The target is a heme-binding protein from Saprospirales, possibly a single domain of it: MKNILFLFLLILICINAGKAQETQPTFDLTLQGANQIMAAAVQYATSHHAPGAAITIVDDAGTMVLMQRMDGTFLISSEISYHKAQSAALFRFPTSKLEDNINNGRFALLSTGETSLKGGIPIVYHNNVIGAIGVSGAATADQDVEIATAGLTAAFLNEQ

The starting binder is a nanobody, numbered sequentially along its chain: QVQLVESGGGLVQPGGSLRLSCAASGSVSNFLVVGWYRQAPGEQRESVASMTSGGATIYADSVKGRFTISRDNAKNTVALQMNSLKPEDTAVYYCHAYRESGWRLRDYWGQGTQVTVSS

The predicted pose of the binder on its target:
């Protein structure tokens, strides 16, 4: 009786391990994670004397989680930073790739309706896009990318 | 597939120096950001030093002025020069990178190298 029950339990485990799945697990960016990324991005912008920055963090569906606009930043930068983050999340790659490809003649990318300005970068954890960061309103588009990248260094704090 | 392999760890006296190297099986010129992280026993992993594709560097306050990150695109390596080492620098050091490959952004971790600074 015990041996039959134990064997039945082992068979159930094996059956579940081999199944094709209608769903898959993913990682979700938490507010705590977003706050850590934001703090690192703001610290970088401040210590590197950015004249401003608007910083938006979105989830993997491109929905806003957190936004901060530093004092003195161009007002449009709040919306642009959100659109950069959203496009990075939905495309699963940096918006600089979109900009560079358009500048190199792949104008068809404009038809996607996504923001193709440098400064949006996916947040990747164990090969899963869990969100994105978008930055606008720094001294240059390259500094927008640097601020976003500095935020990503806080996203790599693996606590497992 | 990109693999990151750390080397250069070891035992060193306080005030000494070590140079860590991270070798990549793919081109390091495609790294959006590459950096060094460390984890001491019972501690959370922390960022130590990172470098962007444009060459900008980011250092933890605890290592600024003592550690220098560098990249050699020809050798496909990223190095961490660690000077004036302290017992508090004792940890496993990991290389991590975001890399673009085609239309994908992926992250990669090395297996780590032990650094021990003993008094």
């Amino acid at each position: 009786m015990k041996n039959i029950l134990f064997l039945f339990l082992l068979i159930l485990i094996c059956i579940n391990a081999g199944k094709a799945q209608e769903t898959q697990p993913t990682f979700d960016l938490t507010l705590q994670g977003a706050n850590q990324i934001m703090a690192a991005a703001v610290q970088y912008a401040t210590s590197h004397h950015a004249p401003g920055a608007a910083i938006t963090i979105v989830d993997d569906a491109g929905t806003m989680v957190l936004m901060q606009r530093m004092d003195g930043t161009f007002l449009i930068s709040s919306e642009i930073s959100y659109h950069k983050a959203q496009s990075a999340a939905l495309f699963r790659f940096p918006t600089s790739k979109l900009e560079d490809n358009i500048n190199n003649g792949r104008f068809a990318l404009l038809s996607t309706g996504e923001t193709s300005l440098k400064g949006g970068i996916p947040i990747v954890y164990h090969n899963n896009v869990i969100g994105a960061i978008g930055v606008s309103g720094a001294a240059t588009a390259d500094q927008d990318v640097e601020i976003a990248t500095a935020g990503l260094t806080a996203a790599f704090l693996n606590e497992q | 597939q990109v693999q990151l392999v750390e080397s250069g760890g070891g035992l060193v006296q306080p005030g000494g120096s070590l140079r860590l190297s991270c070798a990549a099986s793919g081109s390091v010129s495609n790294f959006l950001v590459v950096g060094w992280y460390r984890q001491a026993p019972g501690e959370q992993r922390e960022s130590v030093a990172s470098m962007t594709s444009g060459g900008a560097t980011i250092y933890a306050d605890s290592v600024k002025g003592r550690f220098t990150i560098s990249r050699d695109n020809a050798k496909n390596t990223v190095a961490l020069q660690m000077n004036s080492l302290k017992p508090e620098d004792t940890a496993v050091y990991y290389c991590h990178a975001y890399r673009e490959s085609g239309w994908r952004l992926r992250d990669y971790w090395g297996q780590g190298t032990q650094v021990t600074v003993s008094s």

The site combines helices, strands and loops. In the starting model, the binder's CDR3 lies across the target's Phe93 to Asn101 stretch and the strand carrying Pro122 and Val124. CDR1, CDR2 and framework Tyr37 meet the helix around the target's Thr149 and Thr153. Every structure and outcome here is computed, and nothing has been measured. We compare each variant with the reference, meaning the best design so far.

We begin with S50P/L105A, and predicted engagement is reduced. The binder's Pro50 still touches the target's Thr153. In CDR3, Leu105 covered the target's Pro94, Pro122 and Val124, whereas alanine keeps only Pro122 and adds a backbone hydrogen bond with Arg92. Lost hydrophobic cover may be the cost, though proline could also strain CDR2.

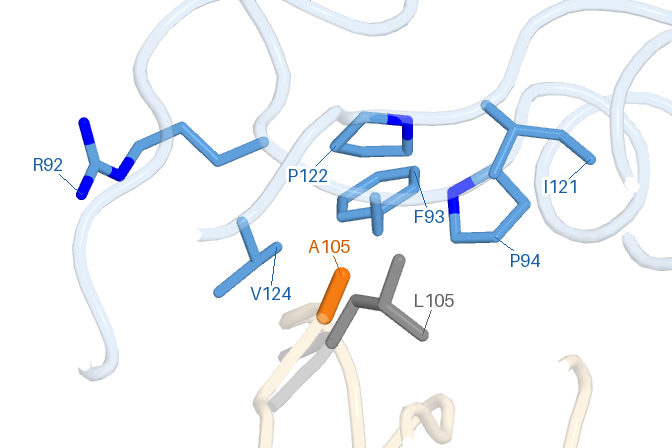
L105A beside the target's Arg92, Pro94, Pro122 and Val124, with the old side chain gray, the new one orange and target residues blue. Throughout, dashed lines are the polar contacts of just the one model drawn; the discussion ignores those that don't recur across predictions.

I58V/D107A likely makes the binder looser than the reference. In CDR2, valine keeps isoleucine's contacts with the target's Tyr44 and Ala150. In CDR3, alanine still touches the target's Val124 but cannot make aspartate's hydrogen bond to the Asn127 backbone. That bond is the likelier loss, although the changes are not separated.

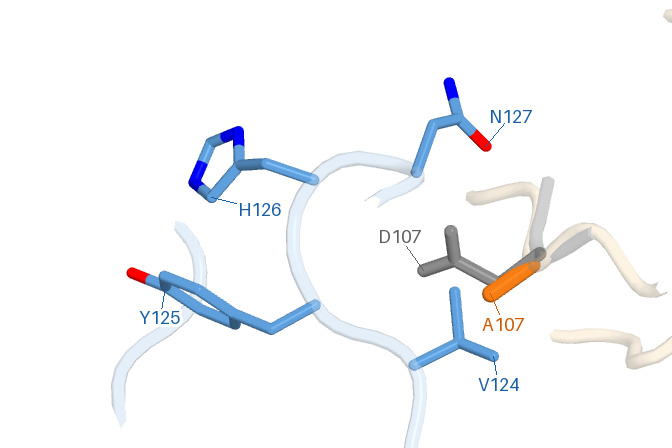
D107A beside the target's Val124 to Asn127.

For Y98F, the computed result is weaker binding. This CDR3 change removes only a hydroxyl. The ring stays against the target's Val124 and Leu152 and even reaches Phe156, but the hydrogen bond to the Val124 backbone disappears. That suggests nonpolar contact alone cannot replace a polar link to this strand.

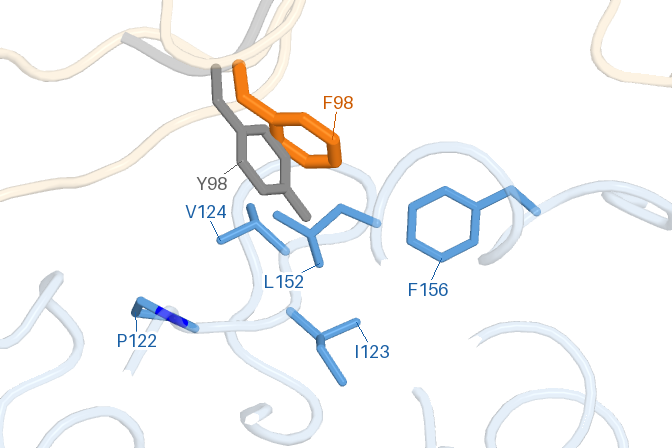
Y98F with the target's Val124, Leu152 and Phe156.

With Y98R/L105V, predicted engagement is greatly reduced, and the model cannot place the binder reliably. Both original side chains leaned on the target's Val124. A charge and a shorter branch may suit that nonpolar patch poorly, but we have no new contacts to check.

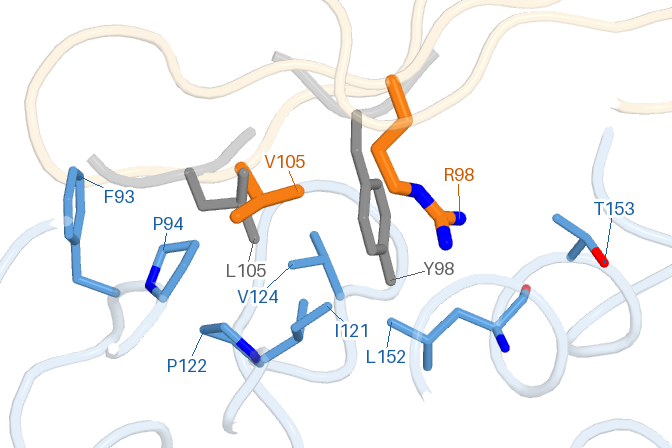
Y98R/L105V near the target's Pro94, Pro122, Val124 and Leu152.

T57S/R106L likely leaves the binder neither tighter nor looser. Thr57 in CDR2 only grazed the target's Tyr44 and His48, and serine makes no lasting contact. In CDR3, leucine rests against the target's Asn127 as arginine did, so that charge seems dispensable. The reference stays.

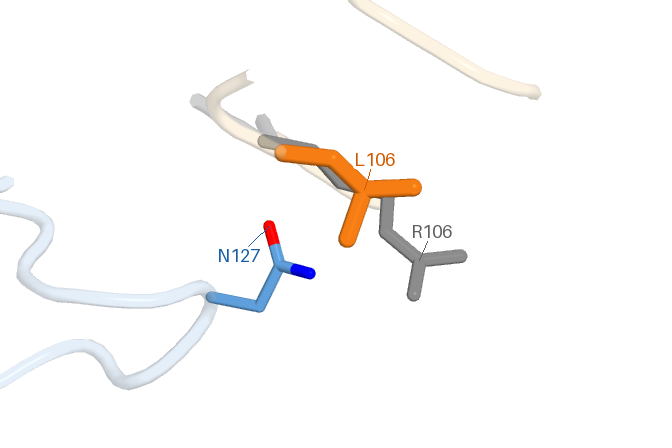
R106L next to the target's Asn127.

Y98K gives much weaker computed binding, with no trustworthy placement of the binder. Here one change is enough. Lysine presumably brings a poorly compensated charge to the target's Val124 and Leu152, while giving up both the ring and its hydroxyl.

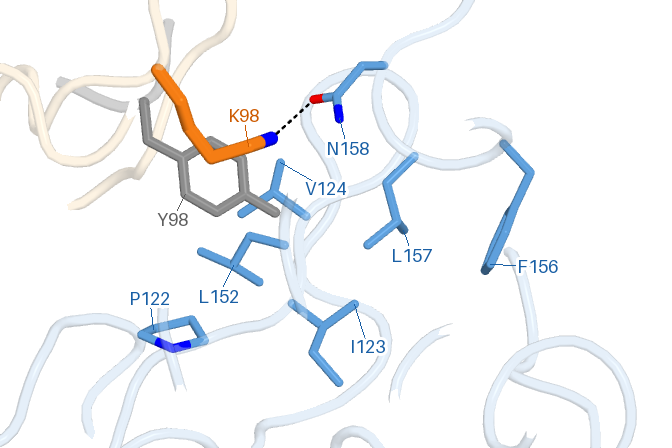
Y98K near the target's Val124, Leu152 and Phe156.

For Y98T/R106Q, predicted engagement falls sharply. The binder's Gln106 still meets the target's Asn127, but Thr98 makes no steady contact, and CDR1 loses its hold on the target's Ile121 and Thr149. Threonine has a hydroxyl, but probably too short a side chain to deliver it to the strand.

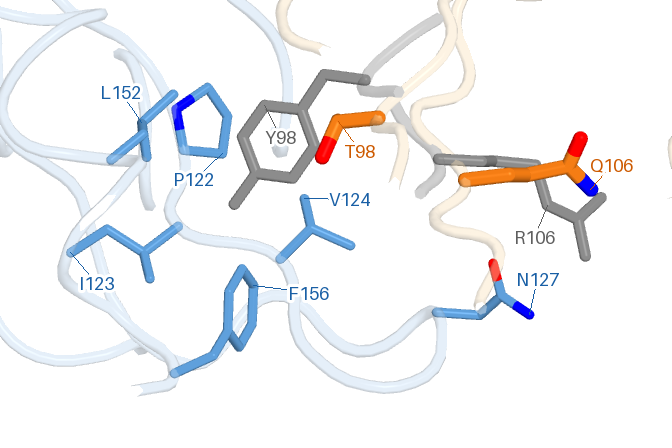
Y98T/R106Q with the target's Val124, Asn127 and Leu152.

T52S likely makes the binder tighter, and it becomes the reference. This CDR2 residue loses a methyl group yet still touches the target's Thr149. Around it, the interface shifts: the binder's Leu32 gains Thr149, Val33 moves from Thr149 to Leu152 and Thr153, and Tyr37 lets go of Thr153 and Leu157. The smaller side chain may let the nanobody settle differently against the helix.

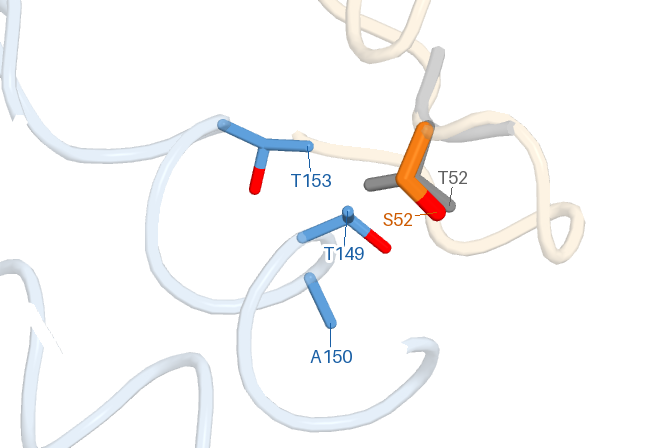
T52S by the target's Thr149, Ala150 and Thr153, with the old binder laid onto the new pose.

Computed binding for L105R is much weaker, and no dependable pose emerges. In the reference, the binder's leucine covers the target's Pro122 and Val124. A long, charged side chain is plausibly a poor match for those nonpolar surfaces.

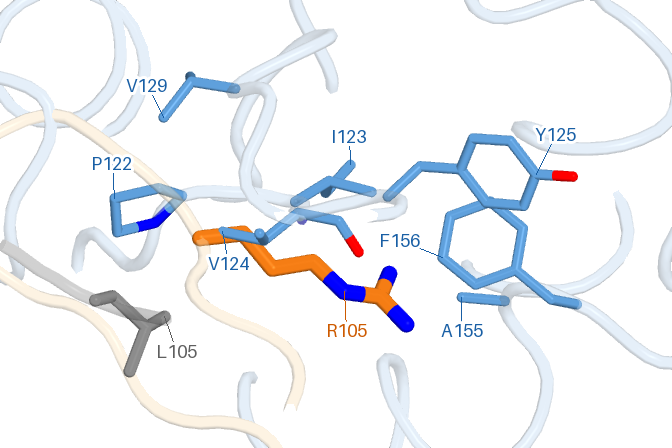
L105R near the target's Pro122 and Val124, with the variant laid onto the earlier design's pose.

With V33P/W103R, predicted engagement is greatly reduced, and the binder's position is again uncertain. Val33 in CDR1 sat against the target's Leu152 and Thr153, while Trp103 in CDR3 spread over Phe93, Lys97 and Asn101. Proline could distort CDR1, and arginine puts positive charge near that lysine. Either could be responsible.

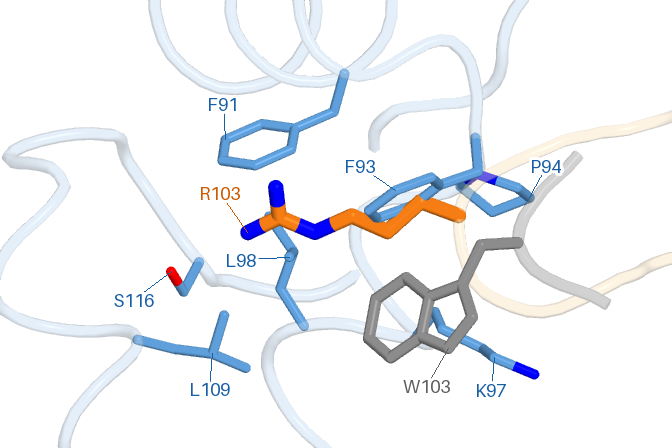
W103R near the target's Phe93, Lys97 and Leu98, with the variant laid onto the earlier design's pose.

A56M/Y98I/L105A likely makes the binder looser. In CDR2, methionine keeps the target's Tyr44 and Ala150 and adds Ala40. Ile98 touches the target's Val124 without hydrogen bonding to it, and Ala105 again gives up Val124 while bonding to the Arg92 backbone. A salt bridge forms from the binder's Glu100 to the target's Lys97, while the one from framework Arg45 to the target's Glu159 breaks. The losses at Val124 may outweigh the gains.

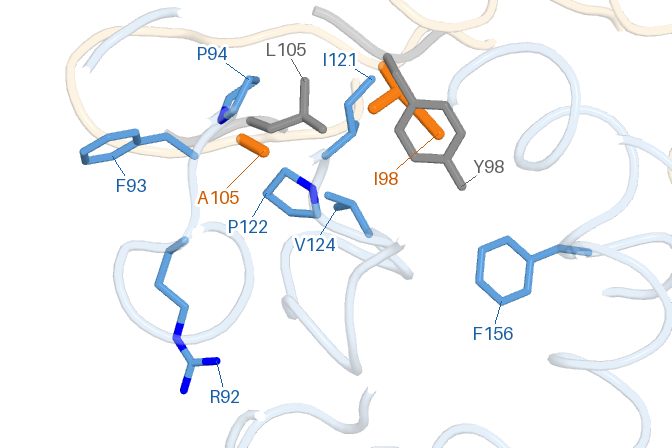
Y98I/L105A with the target's Arg92, Pro122 and Val124.

For N30K/I58L/D107E, computed binding is tighter, and all three changes enter the reference. Position 30 in CDR1 has no stable contact before or after. Leu58 lies against the target's Thr153 and Ala154, where isoleucine had come to sit. Glu107 keeps aspartate's hydrogen bonds with the target's His126 and Asn127, though with less packing. Elsewhere, the binder's Ser50 and Tyr98 gain hydrogen bonds to the backbone of the target's Thr153 and Ala155, respectively. Those may explain the gain, but no single change can take the credit.

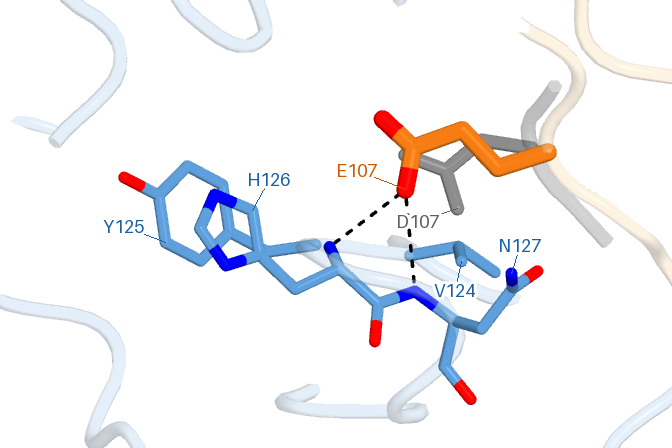
D107E beside the target's Val124 to Asn127.

With V34M/R99A, predicted engagement improves, and this becomes the reference. Neither position, in CDR1 or CDR3, steadily touches the target before or after, so any effect is presumably indirect, perhaps through loop shape. The binder's Gly54 backbone now bonds to the target's Tyr44, Tyr98 presses against Ala155, and Glu100 forms a salt bridge with Lys97.

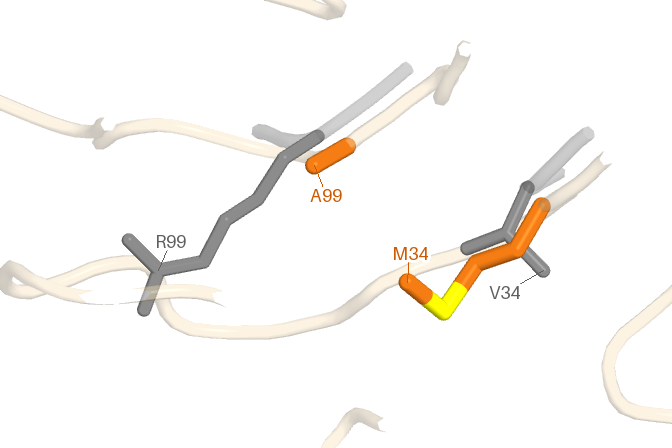
V34M/R99A, with no target residue close enough to be drawn.

S50V likely makes the binder looser. Valine still touches the target's Thr153 but lacks serine's hydrogen bond to its backbone. The binder's Val33 also loses Thr153, and Tyr98 trades its links with the target's Ala155 for contact with Phe156. The small hydroxyl seems to help position its neighbours.

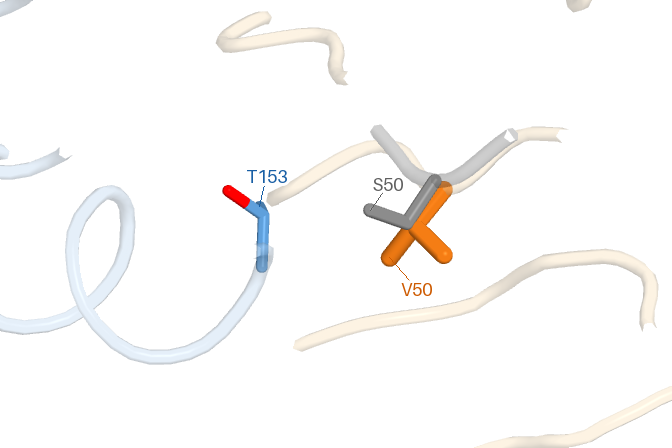
S50V against the target's Thr153.

L58S/G102N/W103M gives much weaker computed binding. The binder's Ser58 keeps its target contacts, reaches Leu157 and hydrogen bonds to Thr153. In CDR3, however, Asn102 loses the bond that glycine's backbone made to the target's Lys97, and Met103 keeps Phe93 and Lys97 but loses Asn101. The binder's Leu32 also comes off the target's Ile121 and Thr149. This loop may need glycine's flexibility and tryptophan's broad ring, though we cannot divide the blame.

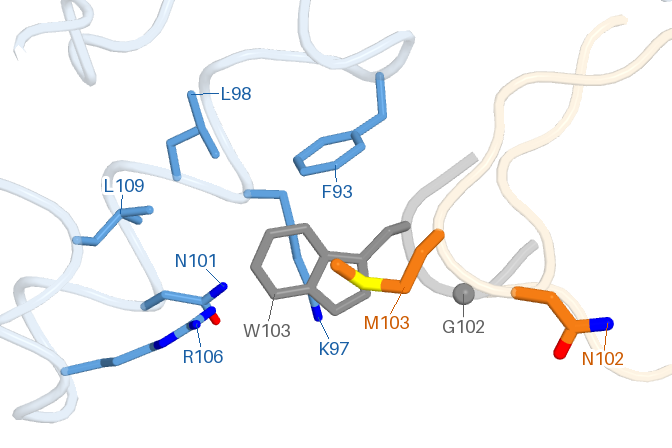
G102N/W103M with the target's Phe93, Lys97 and Asn101.

For G54I/L58D/Y98E, predicted engagement is greatly reduced, and the model settles on no reliable pose. Isoleucine adds bulk where glycine's backbone bonded to the target's Tyr44. The two acids replace residues that lay against the target's Thr153 and Ala154, and its Val124 and Ala155. Crowding and buried charge are both plausible causes.

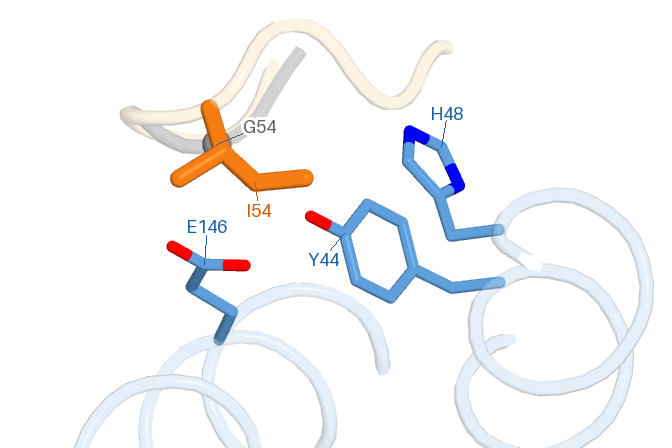
G54I near the target's Tyr44, His48 and Glu146, with the variant laid onto the earlier design's pose.

The best design overall carries N30K/V34M/T52S/I58L/R99A/D107E. It is predicted to bind far better than the starting nanobody, with a confidently modelled interface: QVQLVESGGGLVQPGGSLRLSCAASGSVSKFLVMGWYRQAPGEQRESVASMSSGGATLYADSVKGRFTISRDNAKNTVALQMNSLKPEDTAVYYCHAYAESGWRLREYWGQGTQVTVSS

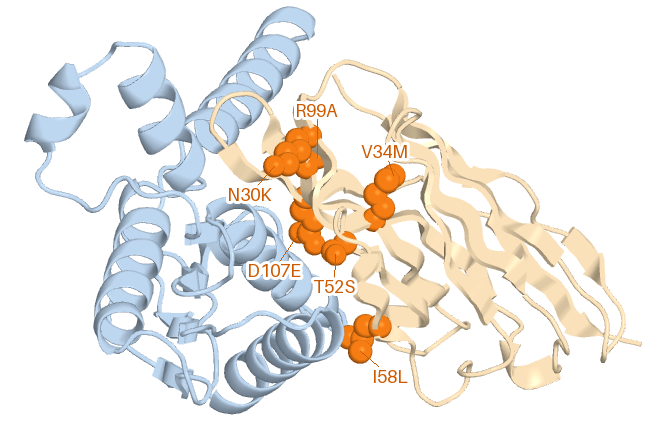
The whole final complex, with the target pale blue, the binder pale orange and side chains that differ from the start as orange spheres.

So what does this target want? Above all, the predictions favor tyrosine at binder position 98, with its ring against the target's Val124 and Ala155 and hydrogen bonds to their backbone. Every variant replacing it fares worse, even with phenylalanine alone. They also favor leucine at 105 over the same strand and, on evidence from combined changes, Gly102 and Trp103 at the target's Phe93 and Lys97, plus an acid at 107 facing the backbone of the His126 and Asn127 loop.

Along the target's Thr149 to Ala154 helix, the predictions favor small serines at binder positions 50 and 52, flanked by nonpolar Leu32, Val33 and Leu58. In the final model, framework Tyr37, Arg45 and Ser47 also hold the target's tail from Phe156 to Glu159, though no variant changes them. Binder positions 57 and 106 appear tolerant, and positions that make no contact are worth exploring.

The changes to avoid, by these predictions, are charges at 98 or 105, removal of the hydroxyl at 50 or 98, and probably smaller side chains at 103 or 105.